Mutational analysis of a minibinder against SUN_1622

The binder covered a strongly acidic patch on the probable transcriptional regulatory protein SUN_1622, made up of a helix, a neighbouring strand and nearby loops, with leucine and isoleucine side chains lying among the carboxylates. Every structure and outcome described here was computed, and none rests on a binding measurement.

Target sequence: MGRAFEYRKAAKMKRWGTMSRVFPKLGKIITMAAKEGGLDPDMNPKLRTAILNAKAQNMPKDNIDAAIKRAAAKDAADIKEITYDVKAHYGVQMIVECATDNHTRTVANVKAILNRNGGEMLTSGSLNFMFTKKAVFVFDKTDDMDLEELELDLIDYGLEEIEEDVEPQENGNDKAIVRIYGEFTSFGELSKALEDKGIEVKKATIEYIANTPVELDEKQLEEIEALIDKLEDDEDVQNVFTNIN

Starting binder, 73 residues: SEEEERELKRLLLKIFKALKRDREEFERLAEELKRENPSAYELVMRVARENGGKGNVYYPAKWVIRKLRKEAQ

A model of the two together, with the target as the first chain:
Amino acid sequence: MGRAFEYRKAAKMKRWGTMSRVFPKLGKIITMAAKEGGLDPDMNPKLRTAILNAKAQNMPKDNIDAAIKRAAAKDAADIKEITYDVKAHYGVQMIVECATDNHTRTVANVKAILNRNGGEMLTSGSLNFMFTKKAVFVFDKTDDMDLEELELDLIDYGLEEIEEDVEPQENGNDKAIVRIYGEFTSFGELSKALEDKGIEVKKATIEYIANTPVELDEKQLEEIEALIDKLEDDEDVQNVFTNIN
Amino acid sequence: SEEEERELKRLLLKIFKALKRDREEFERLAEELKRENPSAYELVMRVARENGGKGNVYYPAKWVIRKLRKEAQ
Repeated sequence: MGRAFEYRKAAKMKRWGTMSRVFPKLGKIITMAAKEGGLDPDMNPKLRTAILNAKAQNMPKDNIDAAIKRAAAKDAADIKEITYDVKAHYGVQMIVECATDNHTRTVANVKAILNRNGGEMLTSGSLNFMFTKKAVFVFDKTDDMDLEELELDLIDYGLEEIEEDVEPQENGNDKAIVRIYGEFTSFGELSKALEDKGIEVKKATIEYIANTPVELDEKQLEEIEALIDKLEDDEDVQNVFTNIN
Repeated sequence: SEEEERELKRLLLKIFKALKRDREEFERLAEELKRENPSAYELVMRVARENGGKGNVYYPAKWVIRKLRKEAQ
């Protein structure tokens, strides 16, 4: 589950370049959150979370401030979230999460990408029982962390899974991280519990997690990753969640 | 007490993790629980019969704690 996301993170960073592709998508989320709940992060948890995620990706403060400012503009675009249910070869299923001011353009572009690359858009709701929305938090593992004690602390705040992993660095070294999953409705409680413990979270998101993953061989995975890459190249596409293990 | 409940949570997590992966360890820990907390043991055995160790371990552990709190009222 989280492994599929981390596997692709290195490839995504290499291909996209940080400034030209990642920052505009992060900026969209910041602008949307600020437009919905106001420009003050202290009074707007969604905005505070969006800023946290952007800082973790090294988005400059000036870019963050500009994204917030765009929410107050007289002609600010009305960006809405929409998801598409998708199937591809080899039993692969996808949730394509989009942020767009023009859903007609977005659906047309996504369909075109799918048709050219071995995918098919499904009737809305087709994948409702195949994925579960979950809260996901990632932070660096420190030597003084007692994960067993953390597990006990978090069990009453909707904890569903805690795992250790490594995150590849540009210098070739791996960095120890902790990833937790929780109930979708417990996002706020888990976030506050982590903050109260002084843990600096690097990622705080809602993700679609497949209930029954599929396994692909190397060649199948290469084909599906090419489709995912083309979907993620579209400016309206924020995330692609899959049932690949 | 709060500390006693935390220690029970710790034992319950060990038990439900063992149920998923190590039947022998599960049985050993369950016998320890039976001696120390018979009410919790009965609830754990109900979960083991109904669930067989499927799913996450946190929901059953919370359920046992919640039931024990309710019975203490």

From helix 1, the starting binder's Arg6, Lys9, Arg10 and Lys17 formed salt bridges with the target's Glu149, Glu151, Asp153 and Asp156, while Leu13 rested against Glu151. From helix 4, its Tyr58, Tyr59 and Lys62 covered the target's Glu151, Ile155, Leu159, Glu160 and Glu183. Each step made one mutation in the current lead, initially this design. Throughout, residues numbered above 73 belong to the target and the rest to the binder.

Step 1. Pro60→Met replaced a helix 4 residue that had no persistent contact with the target. Its predicted effect on binding was favorable, and the variant became the current lead. Met60 also made no lasting contact, but Leu13 now met target Leu152 and Arg69 paired with Asp156, while Tyr58 left Ile155. The benefit was presumably indirect, perhaps because removing proline let helix 4 settle differently.

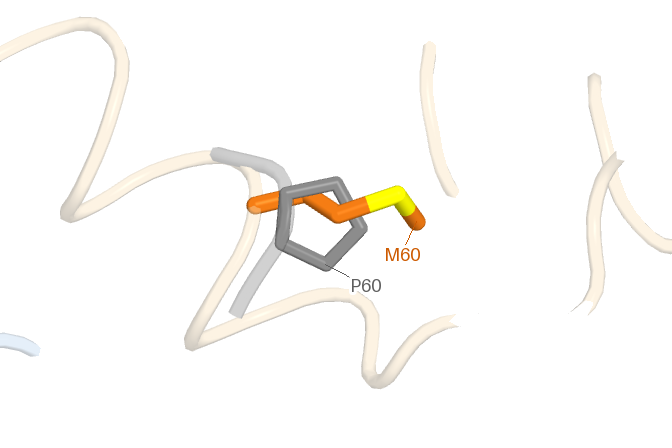
Pro60→Met, with the old side chain in gray and the new in orange; target residues, blue in the close-ups, are too distant to appear here. The close-ups each come from a single predicted structure, whose polar contacts are dashed; the description keeps to bonds found in a majority of the models.

Step 2. Arg66→Lys altered a helix 4 residue that only grazed target Asp156. The computed verdict was that binding held steady, and the lead was retained. Lys66 made no regular contact, suggesting that the arginine's marginal one had contributed little.

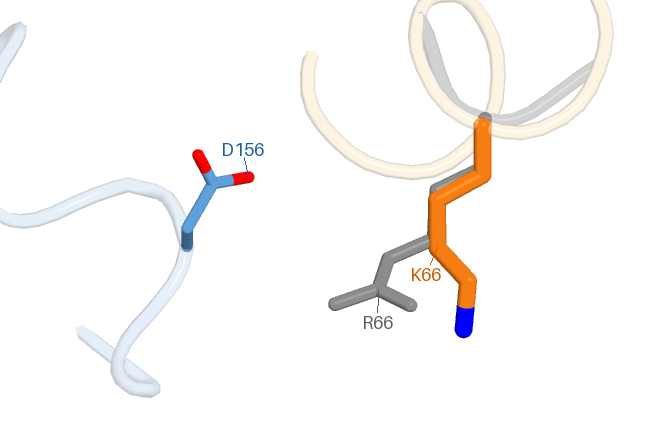
Arg66→Lys, with target Asp156.

Step 3. Arg10→Met changed a helix 1 residue that formed a salt bridge with target Glu149 and lay against Leu152. Given this mutation, the binder was expected to bind worse, and it was set aside. Met10 kept the Leu152 contact but could not pair with Glu149, and the bridge from Arg69 to Asp156 also disappeared. Nonpolar bulk apparently could not stand in for the charge.

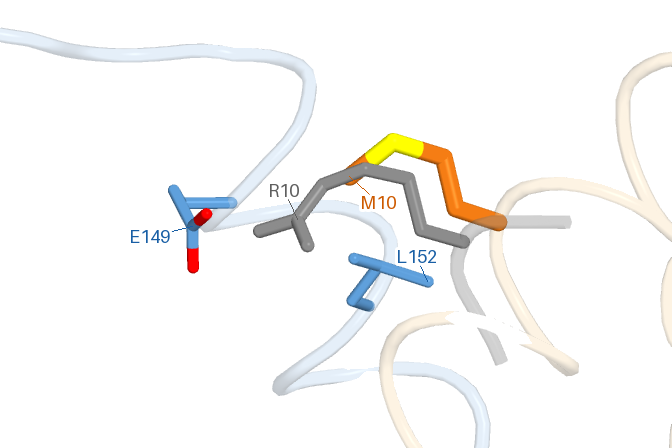
Arg10→Met, with target Glu149 and Leu152.

Step 4. Tyr58→Phe removed the hydroxyl from a helix 4 residue that hydrogen-bonded to target Glu151 and rested against Glu151, Leu159, Glu160 and Glu161. Against the current lead, predicted binding was weaker, so tyrosine stayed. Phe58 touched the same residues without the hydrogen bond, pointing to the hydroxyl as a useful anchor. Leu13 also lost contact with Glu151, and Lys62 with Ile155.

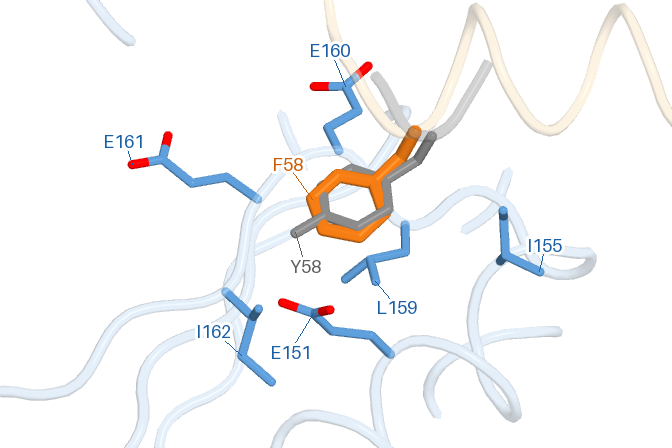
Tyr58→Phe, with target Glu151, Ile155 and Leu159 to Ile162.

Step 5. Asn56→Trp replaced a loop residue that hydrogen-bonded to the backbone of target Glu160. The modelled effect on binding was strongly detrimental, and the mutation was dropped. Trp56 found no stable contact, and Arg69 lost its bridge to Asp156. A small polar side chain could reach the target backbone from this loop, whereas the bulky indole probably could not fit in its place.

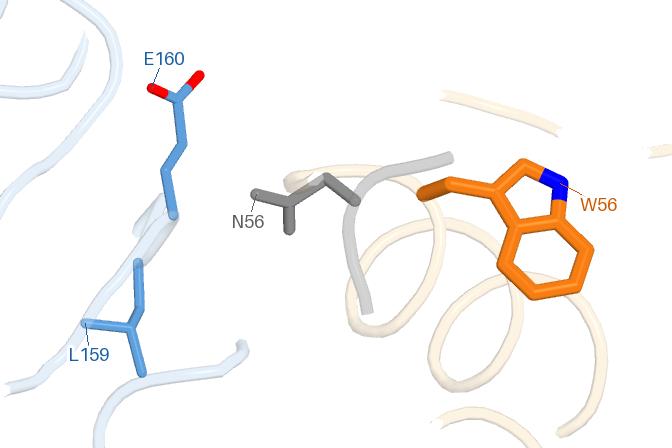
Asn56→Trp, with target Leu159 and Glu160.

Step 6. Tyr58→Lys put a flexible, positive side chain in place of the ring that lay between target Glu151 and Leu159 to Glu161. The predicted verdict was that binding worsened greatly, and the lead was unchanged. The variant could not be placed reliably on the target, so its contacts could not be read. Even among acidic residues, charge seemed no substitute for the tyrosine's shape and hydrogen bond.

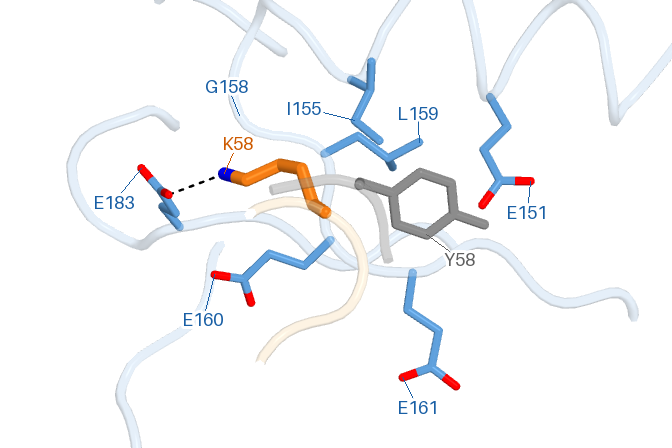
Tyr58→Lys, with target Glu151, Ile155, Gly158 to Glu161 and Glu183.

Step 7. Lys62→Arg changed a helix 4 residue whose only contact was with target Ile155. With arginine here, the binder was expected to bind better, and this variant became the current lead. Arg62 hydrogen-bonded to the backbone of Ile155 and Leu159 and lay against Ile155, Asp156 and Gly158, while Asn56 drew closer to Glu160. Since the charge was unchanged, the gain likely came from the broad guanidinium group, which can donate hydrogen bonds to several backbone carbonyls at once.

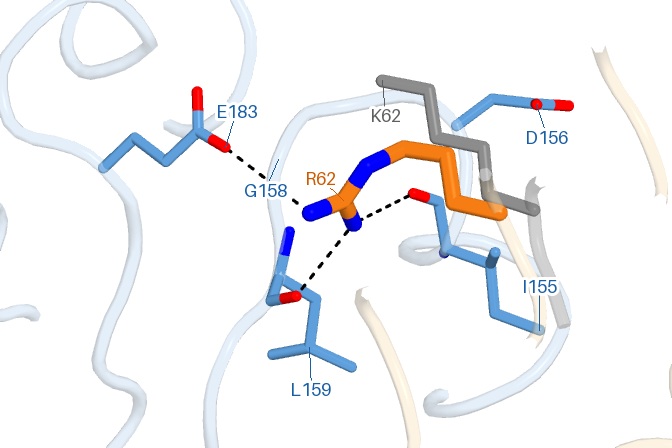
Lys62→Arg, with target Ile155, Asp156, Gly158, Leu159 and Glu183.

Step 8. Ser39→Ala altered a helix 3 residue away from the interface. Compared with the current lead, computed binding was about equivalent, and serine was kept. Ala39 did not reach the target either, which probably explained the indifference.

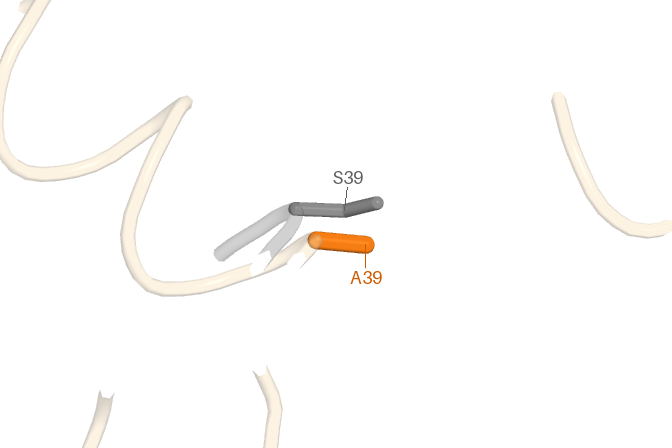
Ser39→Ala, with no target residue near enough to be shown.

Step 9. Ala61→Val enlarged a helix 4 residue that had no consistent contact with the target. The predicted effect on binding was essentially neutral, and the lead stood. Val61 reached target Ile155 and Tyr59 hydrogen-bonded to Glu183, but Lys9 lost Ile155, Asn56 loosened against Glu160 and Tyr58 left Glu161. These gains and losses may have cancelled.

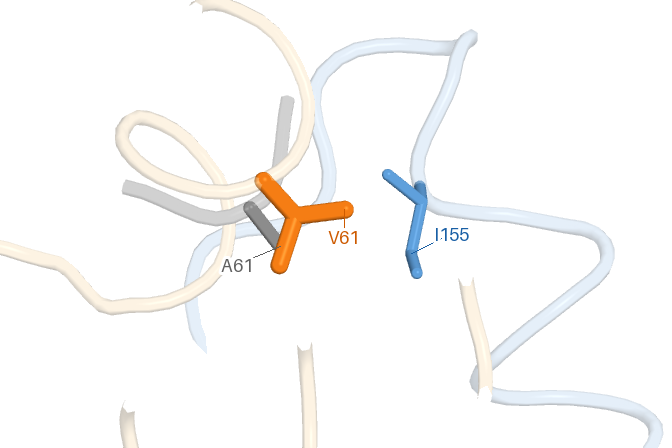
Ala61→Val, with target Ile155.

Step 10. Lys9→Leu replaced a helix 1 residue that lay along target Ile155 and formed a salt bridge with Asp156. The modelled verdict was that binding worsened, so lysine remained. Leu9 touched Leu152 and Ile155 but gave up the bridge, and Leu13 slipped off Ile155. Lysine probably suited the site because its aliphatic stem covered the isoleucine while its amine met the aspartate.

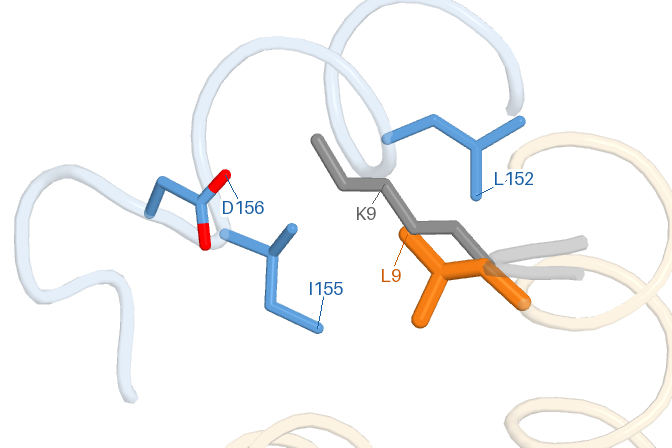
Lys9→Leu, with target Leu152, Ile155 and Asp156.

Step 11. Tyr58→Leu substituted a smaller aliphatic side chain for the ring that hydrogen-bonded to target Glu151 and covered Leu159 to Glu161. So mutated, the binder was expected to bind far worse, and the change was rejected. Leu58 touched Ile155, Leu159 and Glu160 but no longer reached Glu151 or Glu161. With phenylalanine less damaging than leucine or lysine, both the ring and its hydroxyl appeared to matter.

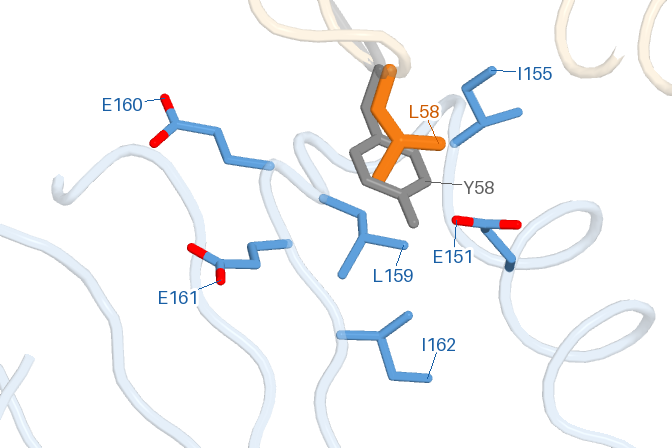
Tyr58→Leu, with target Glu151, Ile155 and Leu159 to Ile162.

Step 12. Arg69→Lys shortened a helix 4 residue that formed a salt bridge with target Asp156. Relative to the current lead, predicted binding was weaker, and arginine was retained. Lys69 made no sustained contact, and Arg66 lost a hydrogen bond it then made to the Asp156 backbone. The bridge likely needed arginine's longer reach as well as its charge.

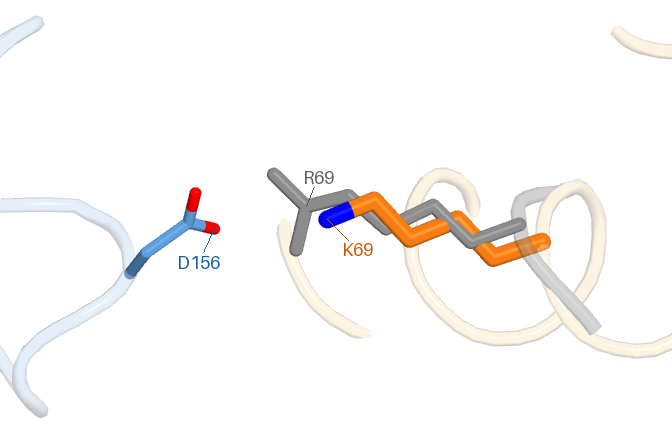
Arg69→Lys, with target Asp156.

Step 13. Tyr59→Arg changed a helix 4 residue that, in the current lead, only brushed target Glu183. The computed effect on binding was favorable, and the variant took over as lead. Arg59 formed salt bridges with Glu160 and Glu183. A long, positive side chain seemed to match these neighbouring carboxylates better than the loosely engaged ring had.

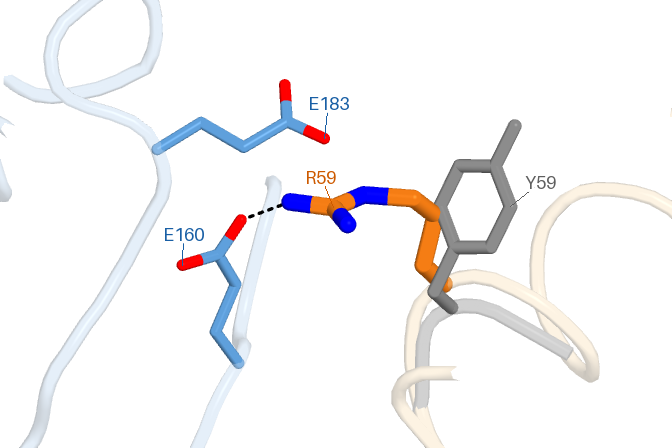
Tyr59→Arg, with target Glu160 and Glu183.

Step 14. Arg66→Glu reversed the charge of a helix 4 residue in marginal contact with target Asp156. The predicted verdict was that binding stayed about level, leaving the lead as it was. Glu66 did not engage the target. Since lysine had been tolerated too, this position probably lay too far out for its charge to matter.

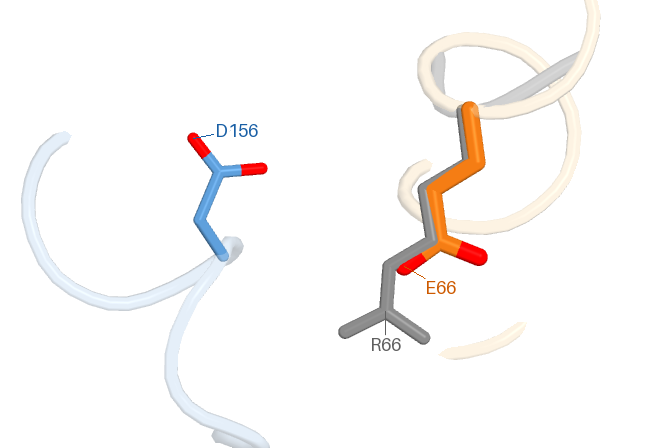
Arg66→Glu, with target Asp156.

Step 15. Ala48→Val added bulk to a helix 3 residue that stood clear of the target. With this mutation the binder was expected to bind much as before, and it was not adopted. Val48 likewise remained outside the interface, and the helix apparently accommodated it.

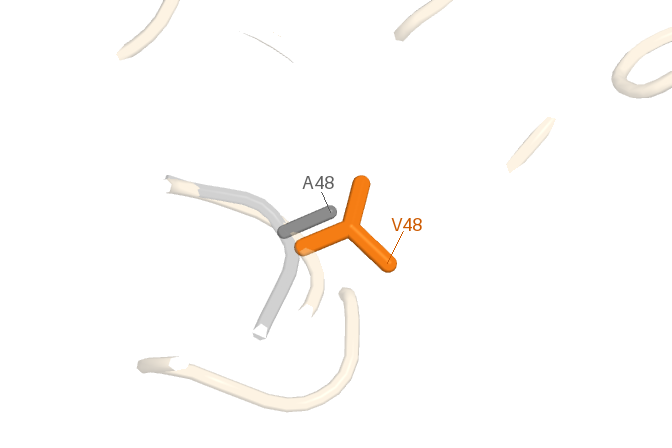
Ala48→Val, with no target residue near enough to be shown.

Step 16. Arg6→His replaced a helix 1 residue that formed salt bridges with target Glu149 and Asp153, hydrogen-bonded to the Glu149 backbone and rested against Leu152. Beside the current lead, modelled binding was roughly equivalent, and arginine stayed. His6 lost the bridges but hydrogen-bonded to Glu149 and still touched Leu152. Those contacts may have sufficed, although they did not fully explain why the loss cost so little.

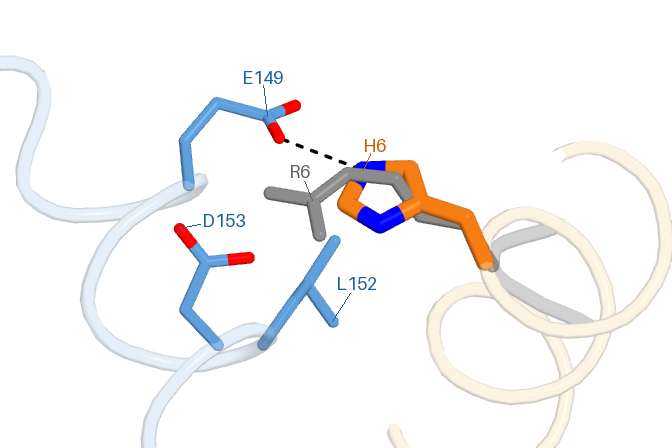
Arg6→His, with target Glu149, Leu152 and Asp153.

Step 17. Lys9→Glu reversed the charge of the helix 1 residue that covered target Ile155 and paired with Asp156. The predicted effect on binding was severely detrimental, and the mutation was discarded. Glu9 only skimmed Leu152 and Ile155, Leu13 lost Leu152, and the hydrogen bond from Asn56 moved from the backbone of Glu160 to that of Leu159. A new bridge from Arg62 to Asp156 did not compensate. Glutamate probably fared worse than leucine because it added repulsion from Asp156 to the loss of the lysine's bridge.

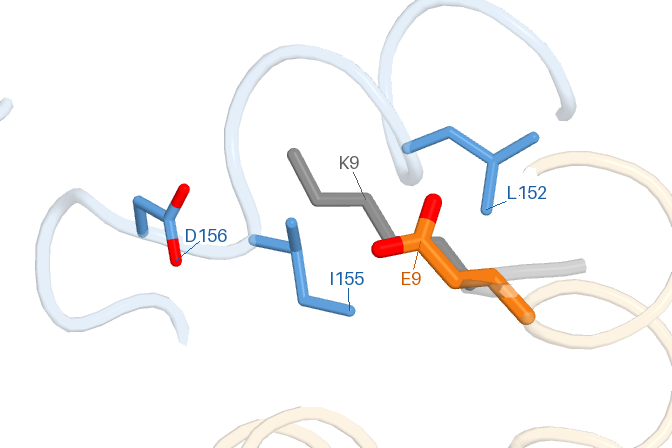
Lys9→Glu, with target Leu152, Ile155 and Asp156.

The best design was the lead from step 13, carrying Pro60→Met, Lys62→Arg and Tyr59→Arg. It was predicted to bind far better than the starting design, and its interface was modelled with confidence.

Final binder: SEEEERELKRLLLKIFKALKRDREEFERLAEELKRENPSAYELVMRVARENGGKGNVYRMARWVIRKLRKEAQ

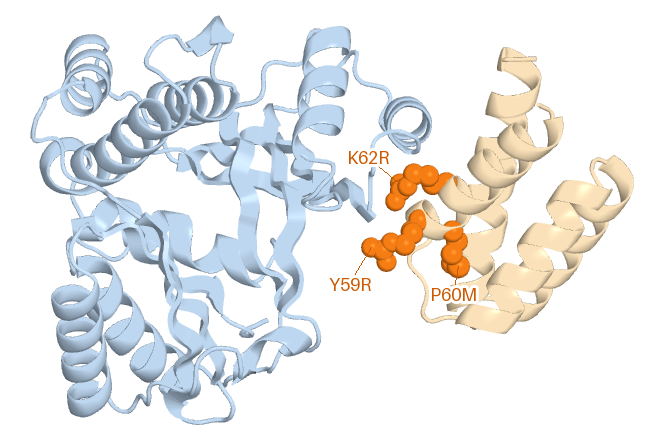
The final complex, with the target in pale blue, the binder in pale orange and side chains that differ from the start as orange spheres.

Overall, the predictions favored a binder that met this acidic surface with well-placed positive charges around an aromatic anchor. That anchor was Tyr58, with its ring against target Leu159 to Glu161 and its hydroxyl at Glu151; nearby, the small polar Asn56 bonded to the Glu160 backbone. Arginine was preferred at position 59 for Glu160 and Glu183, at 62 for the backbone of Ile155 and Leu159, and at 69 for Asp156. On helix 1, Lys9 and Arg10 each combined a salt bridge with contact against the target's Ile155 or Leu152. Leu13 and Lys17 also contacted the target but were never varied. Methionine was favored over proline at 60, whereas positions 6, 39, 48, 61 and 66 tolerated the substitutions tried. The predictions argued against replacing Tyr58, putting a bulky ring at 56, using lysine at 62 or 69, exchanging the charges at 9 or 10 for nonpolar side chains, and especially against an acid at 9, facing the target's Asp156.